Our starting design is a nanobody that sits against strands, a helix and nearby loops of its target, an antibiotic biosynthesis monooxygenase from Gammaproteobacteria. None of these binders has been made or tested, so every structure and binding effect is a prediction.

The target's sequence is: MHYIFEVHIRPGYTPEQYADAWLRASRIIQQAPGAQGTRLHRKIGSPDVLLAIATWESKAARDAMEGEPQRAVQEIIESQAPFVDIHLIGEYEAPEWEVVP

The starting nanobody is: QVQLQESGGGLVQAGGSLRLSCAASGFSYPPVYIGWYRQAPGKEREFVAAIIFQLFIKYADSVKGRFTISRDNAKNTVYLQMNSLKPEDTAVYYCAAKENWSPDGPAYWGQGTQVTVSS

Structure prediction before any mutation:
């Protein structure tokens, strides 16, 4: 499953500052059962907008990670909260249809 | 249409308990922030408790140890269990939510439910 959200960086903060915090939190989160990696992308043409795509074995695995949150992750997320807007794009199943080169 | 509907308010003696419910509907996904605020007559609306990103729980210092927020994921309903109530807990209690995270205040508010704690 894919968990997808945008991060909109407010004036006075930088994408690099958020990315540093995101890396620290994500390294802890990715230790949870069923974590399958996560990626953070800049939006083309809007450098203060980032897209996060996290992949999990299942929705149940991701929900279980959220059900037992690490204190360090909570503190990191709270430290960023005043400086960003976060827009959930959605939760998507694993690919049913795929074309590769 | 997003709707938040509170219930469970009423009159209770000091030291008593009440359980508030907030039924949420019209969200495409569970709100990133859902919780409770209260406003006493002549005072500013103040934060009480919230569930953030479906998991992280925060309480105002004045209610820690007495109030418990919880969620029923199947019913998209948030509860506030209020124990050891004091006259200073008397207020209109509002359910509030943010579909997306913002440092600004909640985007959606319920109508409010009156809680009155008599001494």
């Amino acid at each position: 499953m894919h968990y997808i959200f945008e991060v909109h960086i407010r004036p006075g903060y930088t994408p690099e500052q958020y990315a540093d915090a995101w890396l620290r939190a994500s390294r802890i989160i990715q230790q949870a059962p069923g974590a399958q990696g996560t990626r953070l992308h800049r939006k083309i043409g809007s450098p203060d907008v980032l897209l996060a795509i996290a992949t999990w074995e299942s929705k149940a695995a991701r929900d279980a990670m959220e059900g037992e949150p690490q204190r360090a992750v909570q503190e990191i997320i709270e430290s960023q909260a005043p400086f960003v807007d976060i827009h959930l794009i959605g939760e998507y199943e694993a690919p049913e249809w795929e074309v590769v080169p | 249409q997003v709707q938040l509907q509170e219930s469970g308010g009423g009159l209770v003696q000091a030291g008593g308990s009440l359980r508030l419910s907030c039924a949420a509907s019209g969200f495409s996904y569970p709100p990133v922030y859902i919780g409770w605020y209260r406003q006493a007559p002549g005072k500013e609306r103040e934060f009480v408790a919230a569930i953030i990103f479906q998991l992280f729980i925060k309480y105002a210092d004045s209610v820690k140890g007495r109030f418990t927020i919880s969620r029923d994921n199947a019913k998209n309903t948030v509860y506030l269990q209020m124990n050891s109530l004091k006259p200073e807990d008397t207020a209109v209690y509002y359910c509030a939510a943010k579909e997306n995270w913002s440092p600004d205040g909640p985007a959606y508010w319920g109508q409010g439910t009156q809680v009155t704690v008599s001494s």

Numbering runs sequentially along each chain, without an antibody scheme. In the binder's CDR1, Tyr29 lies against the target's Leu88 and Gly90. In CDR2, Phe53 meets the target's Ile86, Leu55 its Glu66, and Phe56 its Pro69, Gln74 and Ile77. In CDR3, Trp101 forms a backbone hydrogen bond with the target's Ile86, and Asp104 a salt bridge with its Arg10. Each design is made from the best one so far, which we call the parent.

We begin with glutamine in place of Phe56 and arginine in place of Ser102. Together they are expected to hurt. Phe56 covers the target's Pro69, Gln74 and Ile77 in the parent, and Ser102 hydrogen-bonds to its Arg10 and Asp85, but the variant has no reliable pose. Losing a hydrophobic ring could be responsible, as could bringing positive charge near the target's Arg10.

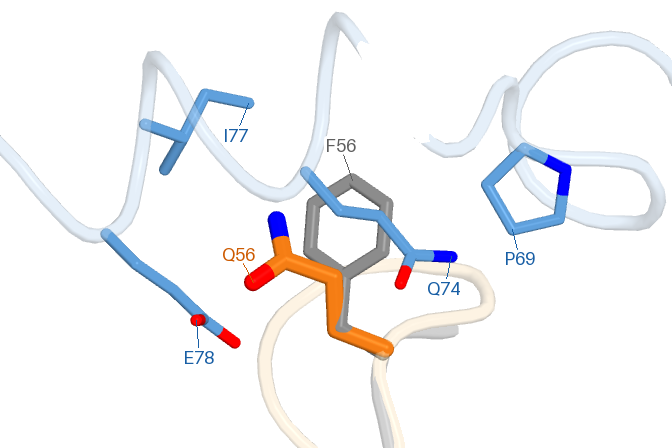
Glutamine (orange) in place of Phe56 (gray), laid onto the parent's pose, with the target's Pro69, Gln74, Ile77 and Glu78 in blue. Here and below, any dashes link polar atoms that lie close in one sampled model; the text follows the consensus of the predictions, so the two can differ.

Next come leucine in place of Phe53 and asparagine in place of Gln54. By the model, this design is more likely to bind, and it becomes the parent. Leu53 keeps the contact with the target's Ile86 and adds a backbone hydrogen bond to its Tyr3. Where Gln54 only grazes the target's Glu66, Asn54 meets its Tyr3 and makes a backbone hydrogen bond to its Arg62. The pose shifts, with the binder's Pro30 and Val32 taking over from Tyr29 on the target's Leu88. Perhaps the smaller side chains let CDR2 settle more comfortably.

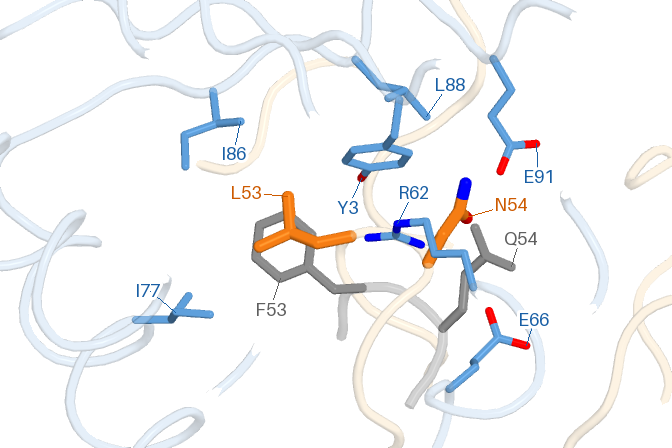
Leucine in place of Phe53 and asparagine in place of Gln54, with the target's Tyr3, Arg62, Glu66 and Ile86.

Threonine in place of Leu53, on its own, is expected to hurt badly. Leucine engages the target's Tyr3 and Ile86, whereas threonine leaves the binder without a dependable placement. A short, polar side chain probably cannot fill the hydrophobic space that leucine or phenylalanine reaches.

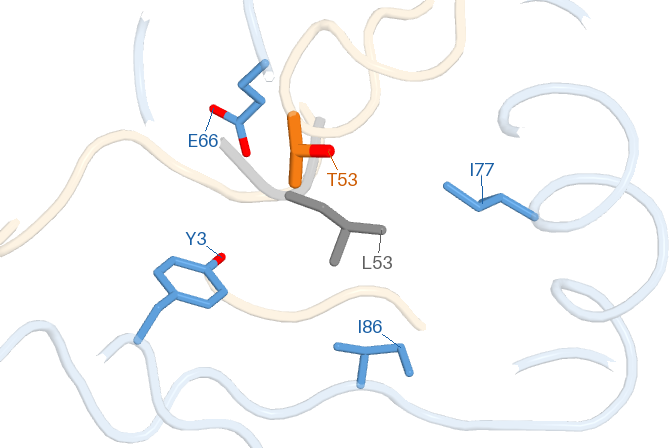
Threonine in place of Leu53, with the target's Tyr3, Glu66, Ile77 and Ile86.

In CDR3, take threonine in place of Asn100, phenylalanine in place of Trp101 and alanine in place of Pro103. These are expected to help greatly, and all three carry forward. Position 100 moves from the target's His87 to its Ile86. Phe101 gives up tryptophan's contact with the target's Glu78 but keeps its nonpolar Ile77, Ala81 and Ile86, along with the backbone bond. Ala103 gains a backbone hydrogen bond with the target's Ala81, plausibly because alanine has the amide hydrogen that proline lacks. We cannot divide the credit among them.

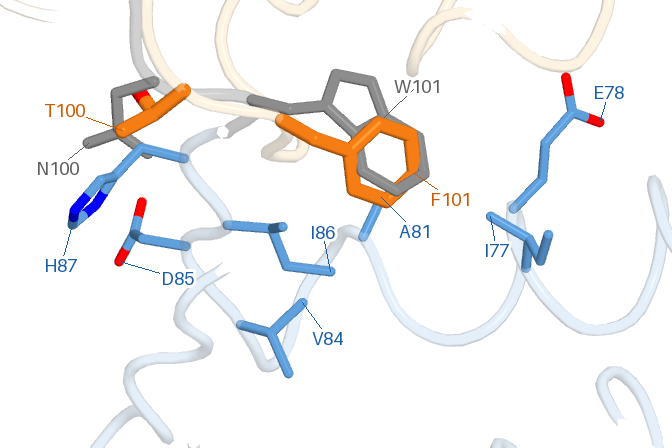
Phenylalanine in place of Trp101 and threonine in place of Asn100, with the target's Ile77, Ala81, Ile86 and His87.

With asparagine in place of both Ile51 and Glu99, and threonine in place of Ser102, the model finds binding less likely. Ile51 rests against the target's Glu66, and asparagine loses that contact. The other two positions are marginal before and after. Elsewhere, the binder's Arg71 loses its salt bridge to the target's Asp63, so the cost may be spread across the interface.

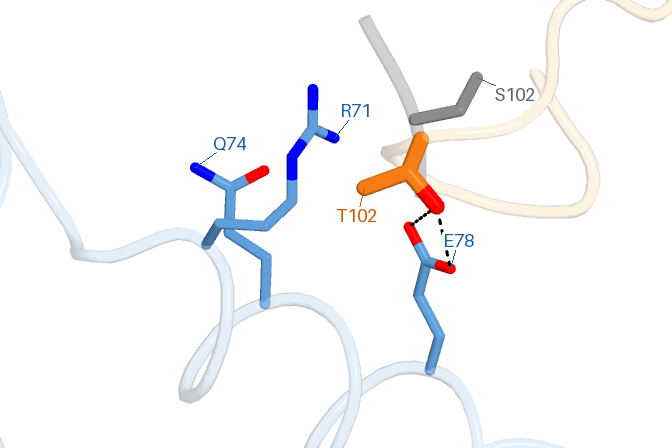
Threonine in place of Ser102, with the parent laid onto the new pose beside the target's Arg71, Gln74 and Glu78.

Now consider arginine in place of Tyr29, leucine in place of Phe101 and tryptophan in place of Ser102. This design is far less likely to bind, by the model. In the parent, Tyr29 touches the target's His87 and Phe101 covers its nonpolar patch. With both rings removed and bulk added at position 102, no convincing pose emerges, and any of the three could be the cause.

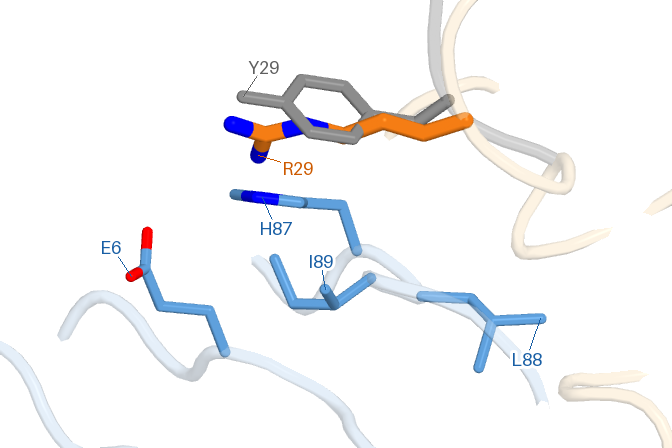
Arginine in place of Tyr29, laid onto the parent's pose, with the target's Glu6, His87, Leu88 and Ile89.

Valine in place of Thr100, alanine in place of Ser102 and asparagine in place of Asp104 are expected to make little difference, so the parent stays. Position 100 trades the target's Ile86 for its Asp85 and His87, while position 102 remains peripheral. Neutral Asn104 loses the salt bridge to the target's Arg10, suggesting that the bridge is dispensable or that new CDR2 contacts offset it.

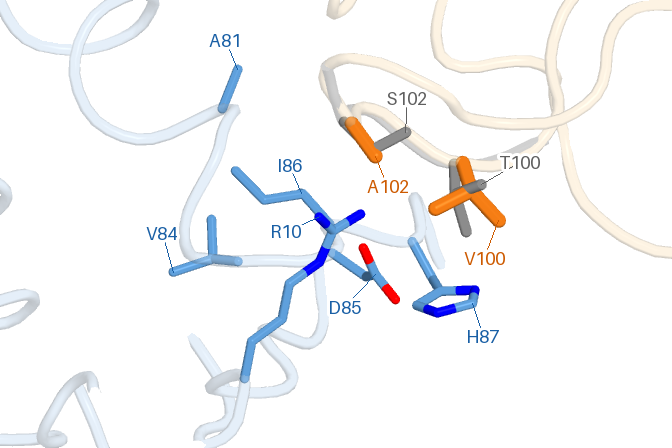
Valine in place of Thr100 and alanine in place of Ser102, with the target's Arg10, Asp85, Ile86 and His87.

Another design has tyrosine in place of Phe101 and alanine in place of Gly105. The pair is expected to hurt. Tyrosine keeps phenylalanine's contacts, and position 105 has no lasting contact either way. The binder's Ala103 stops nestling against the target's Ala81, but the contacts otherwise explain little.

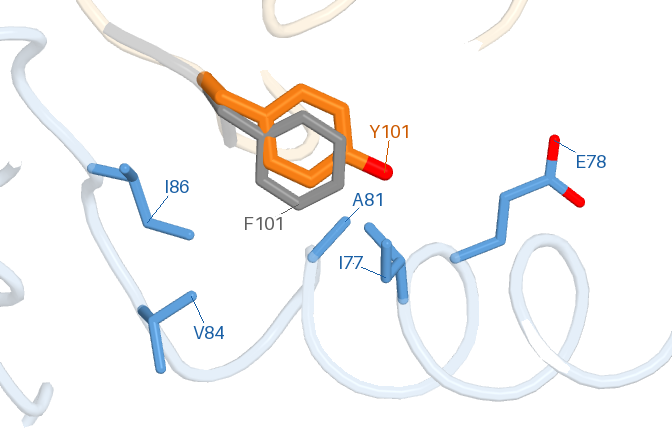
Tyrosine in place of Phe101, with the target's Ile77, Ala81, Val84 and Ile86.

Tyrosine in place of Asp104 leaves the design about as likely to bind, by the model, and is not kept. The ring lies against the target's Arg10, replacing the salt bridge. Arginine can partner aromatic rings as well as acids, which may be why the exchange is even.

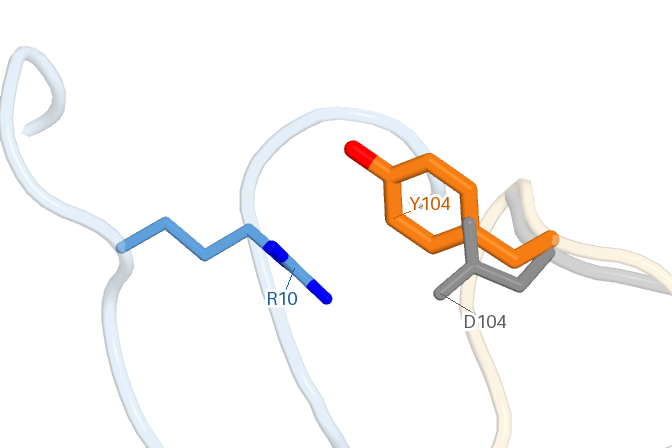
Tyrosine in place of Asp104, with the target's Arg10.

Put valine in place of Leu55 and methionine in place of Ser102, and predicted binding becomes much less likely. Leu55 contacts the target's Met65 and Pro69 and bonds, backbone to backbone, with its Gly67. Valine exchanges all that for the target's Ile77, and the binder's Ile51 and Ile57 also let go of this loop. Met102 reaches the target's Arg10 and Asp85, apparently without making up for the loss.

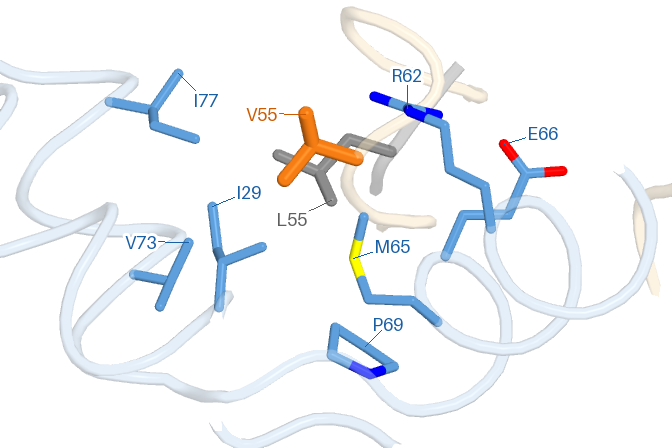
Valine in place of Leu55, with the target's Met65, Glu66, Pro69 and Ile77.

In CDR1, serine in place of Val32 and methionine in place of Ile34 are expected to be roughly neutral, and the parent stands. Valine leans on the target's His87 and Leu88, whereas serine hydrogen-bonds to the backbone of its Ile86 and Leu88. Position 34 stays off the interface. The binder's Leu55 loses its bond with the target's Gly67, so gains and losses may cancel.

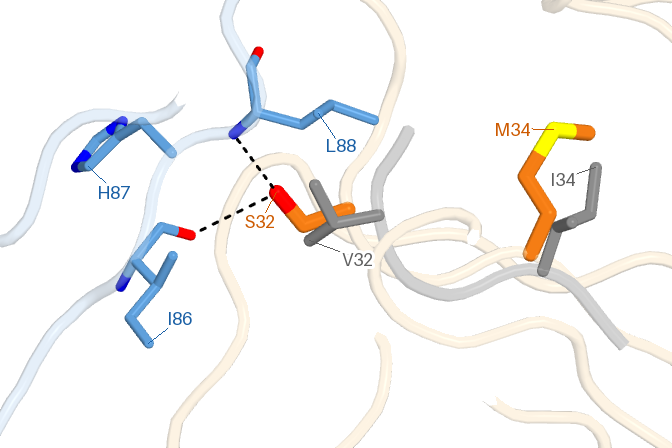
Serine in place of Val32 and methionine in place of Ile34, with the target's Ile86, His87 and Leu88.

Here we have threonine in place of Tyr29, phenylalanine in place of Leu53 and tyrosine in place of Ser102. The combination is expected to hurt severely. The parent's Tyr29 meets the target's His87 and Leu53 bonds to its Tyr3, but the variant cannot be placed with any certainty. Phe53 is accommodated in the starting design, so the trouble may lie in its new surroundings or in the other mutations.

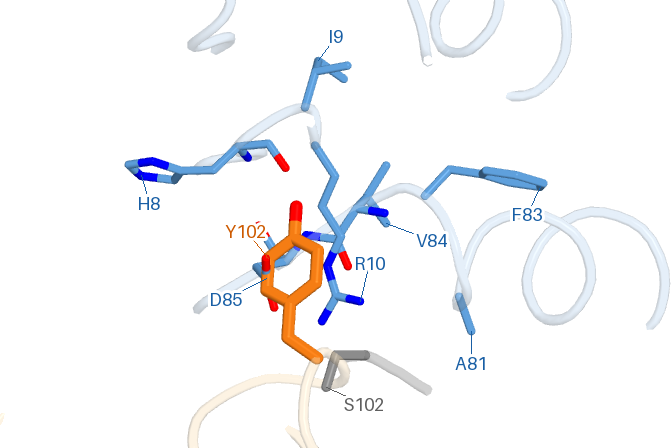
Tyrosine in place of Ser102, laid onto the parent's pose, with the target's Arg10, Ala81, Val84 and Asp85.

With valine in place of Asn54 and threonine in place of Ser102, the model makes binding far less likely. Asn54 has a backbone hydrogen bond to the target's Arg62, Ser102 only brushes the surface, and the variant finds no trustworthy pose. Both new side chains branch close to the backbone, which might disfavor the shapes these loops need.

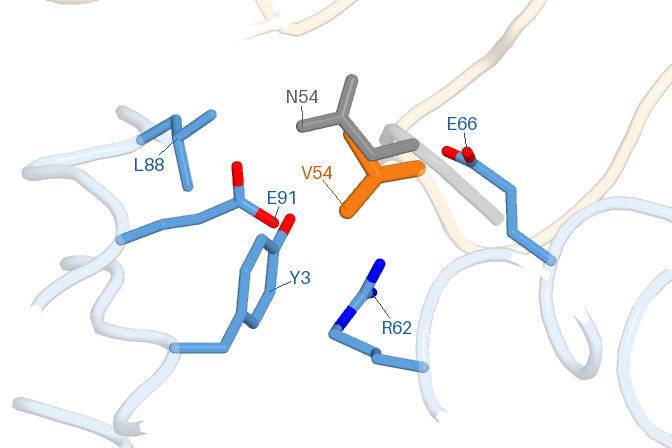
Valine in place of Asn54, with the target's Tyr3, Arg62 and Glu66.

Threonine in place of Val32, a single mutation, is expected to help, and this design becomes the parent. Threonine keeps valine's contact with the target's Leu88 but drops its His87, and some contacts elsewhere fade, so the contacts do not explain the gain. One possibility is that a hydroxyl on a valine-like shape suits a strand offering both polar backbone and nonpolar side chains.

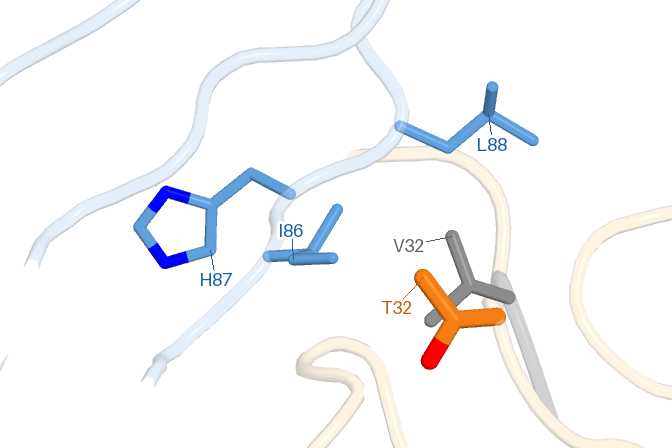
Threonine in place of Val32, with the target's Ile86, His87 and Leu88.

Then come methionine in place of Pro31, arginine in place of Phe56 and lysine in place of Ser102. By the model, this design is much less likely to bind. Pro31 and Ser102 hardly touch the target in the parent, but Phe56 spans its Pro69, Val73, Gln74 and Ile77. The variant has no reliable pose. A charge on that largely hydrophobic surface is a plausible cause, though it is not isolated here.

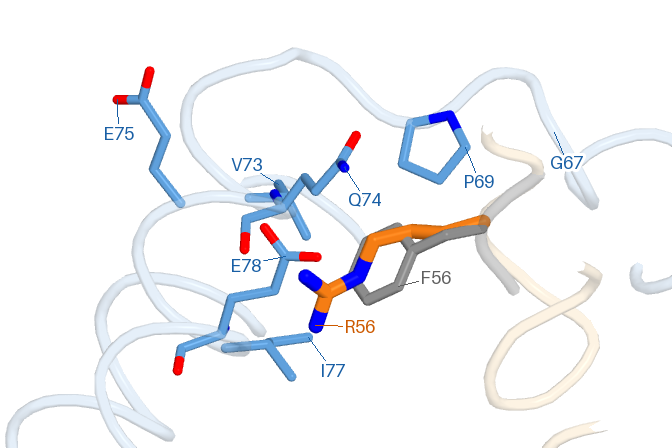
Arginine in place of Phe56, laid onto the parent's pose, with the target's Pro69, Val73, Gln74 and Ile77.

Glycine in place of Asn54, asparagine in place of Thr100 and tyrosine in place of Phe101 are expected to hurt a great deal. Gly54 and Tyr101 preserve their predecessors' contacts. Thr100 sits against the target's Asp85 and His87 and hydrogen-bonds to the histidine, while asparagine merely touches that histidine. This loss may contribute, as may glycine's flexibility or tyrosine's hydroxyl.

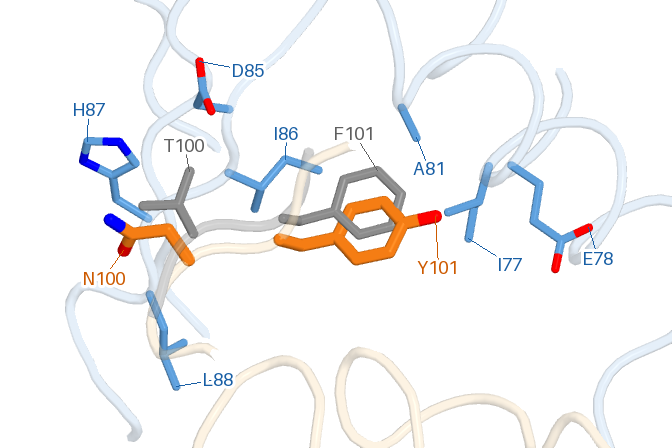
Tyrosine in place of Phe101 and asparagine in place of Thr100, with the target's Ile77, Asp85, Ile86 and His87.

Take methionine in place of Thr32 and phenylalanine in place of Leu55. The model finds this design far less likely to bind. Met32 extends from the target's Leu88 onto its Ile86 and His87. Phe55 leaves the target's Met65, Gly67 and Pro69 for its Ile77 and a backbone bond to its Glu66. As with valine at position 55, new contacts seem a poor substitute for leucine's fit.

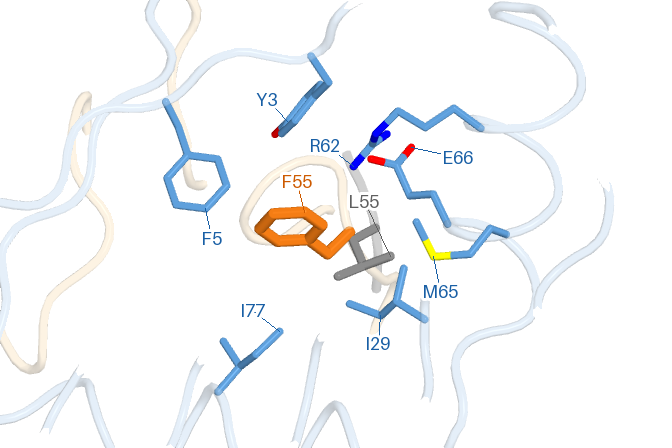
Phenylalanine in place of Leu55, with the target's Arg62, Met65, Glu66 and Ile77.

Now we put threonine in place of Ile57, tyrosine in place of Phe101 and glycine in place of Ser102. These mutations are expected to hurt. Ile57 rests on the target's Gly67, whereas threonine only skims its Gln74. Tyr101 keeps the existing contacts, and Gly102 stays peripheral. The binder's Leu55 loses the target's Gly67 and Pro69, again suggesting a looser hold on that loop.

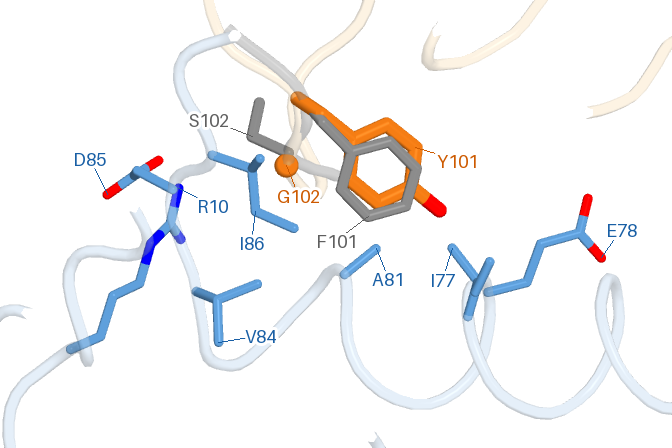
Tyrosine in place of Phe101 and glycine in place of Ser102, with the target's Ile77, Ala81, Val84 and Ile86.

The best design overall therefore carries Thr32, Leu53, Asn54, Thr100, Phe101 and Ala103. By the model it is far more likely to bind than the start, and its interface is predicted with confidence.

Its sequence is: QVQLQESGGGLVQAGGSLRLSCAASGFSYPPTYIGWYRQAPGKEREFVAAIILNLFIKYADSVKGRFTISRDNAKNTVYLQMNSLKPEDTAVYYCAAKETFSADGPAYWGQGTQVTVSS

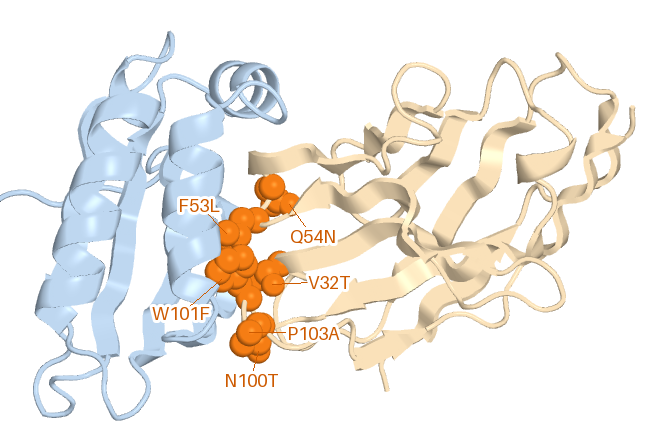
The final complex, with the target pale blue, the binder pale orange and side chains that differ from the start as orange spheres.

So what does this target want? Along its strand from Asp85 to Leu88, the predictions favor compact side chains and backbone pairing. The binder's Thr32 meets the target's Leu88, and Thr100 its Asp85 and His87. Phe101 covers the target's Ile77, Ala81 and Ile86, while the backbones of Phe101 and Ala103 bond to its Ile86 and Ala81 respectively.

In CDR2, the predictions favor Leu53 and Asn54, with backbone bonds to the target's Tyr3 and Arg62, followed by hydrophobic side chains: Leu55 and Ile57 around the target's Gly67, and Phe56 across its Pro69, Val73 and Ile77. Positive charges complete the interface, with the binder's Lys58 pairing with the target's Glu78, and the binder's Arg71 with the target's Asp63 and Glu66.

Binder position 104 appears tolerant, and no design that alters Ser102 improves on its parent. The predictions argue most directly against threonine at position 53. They also disfavor designs with a polar or charged residue at 56, valine or phenylalanine at 55, tyrosine at 101, or a large side chain at 102, though each of those warnings comes from mutations made in combination.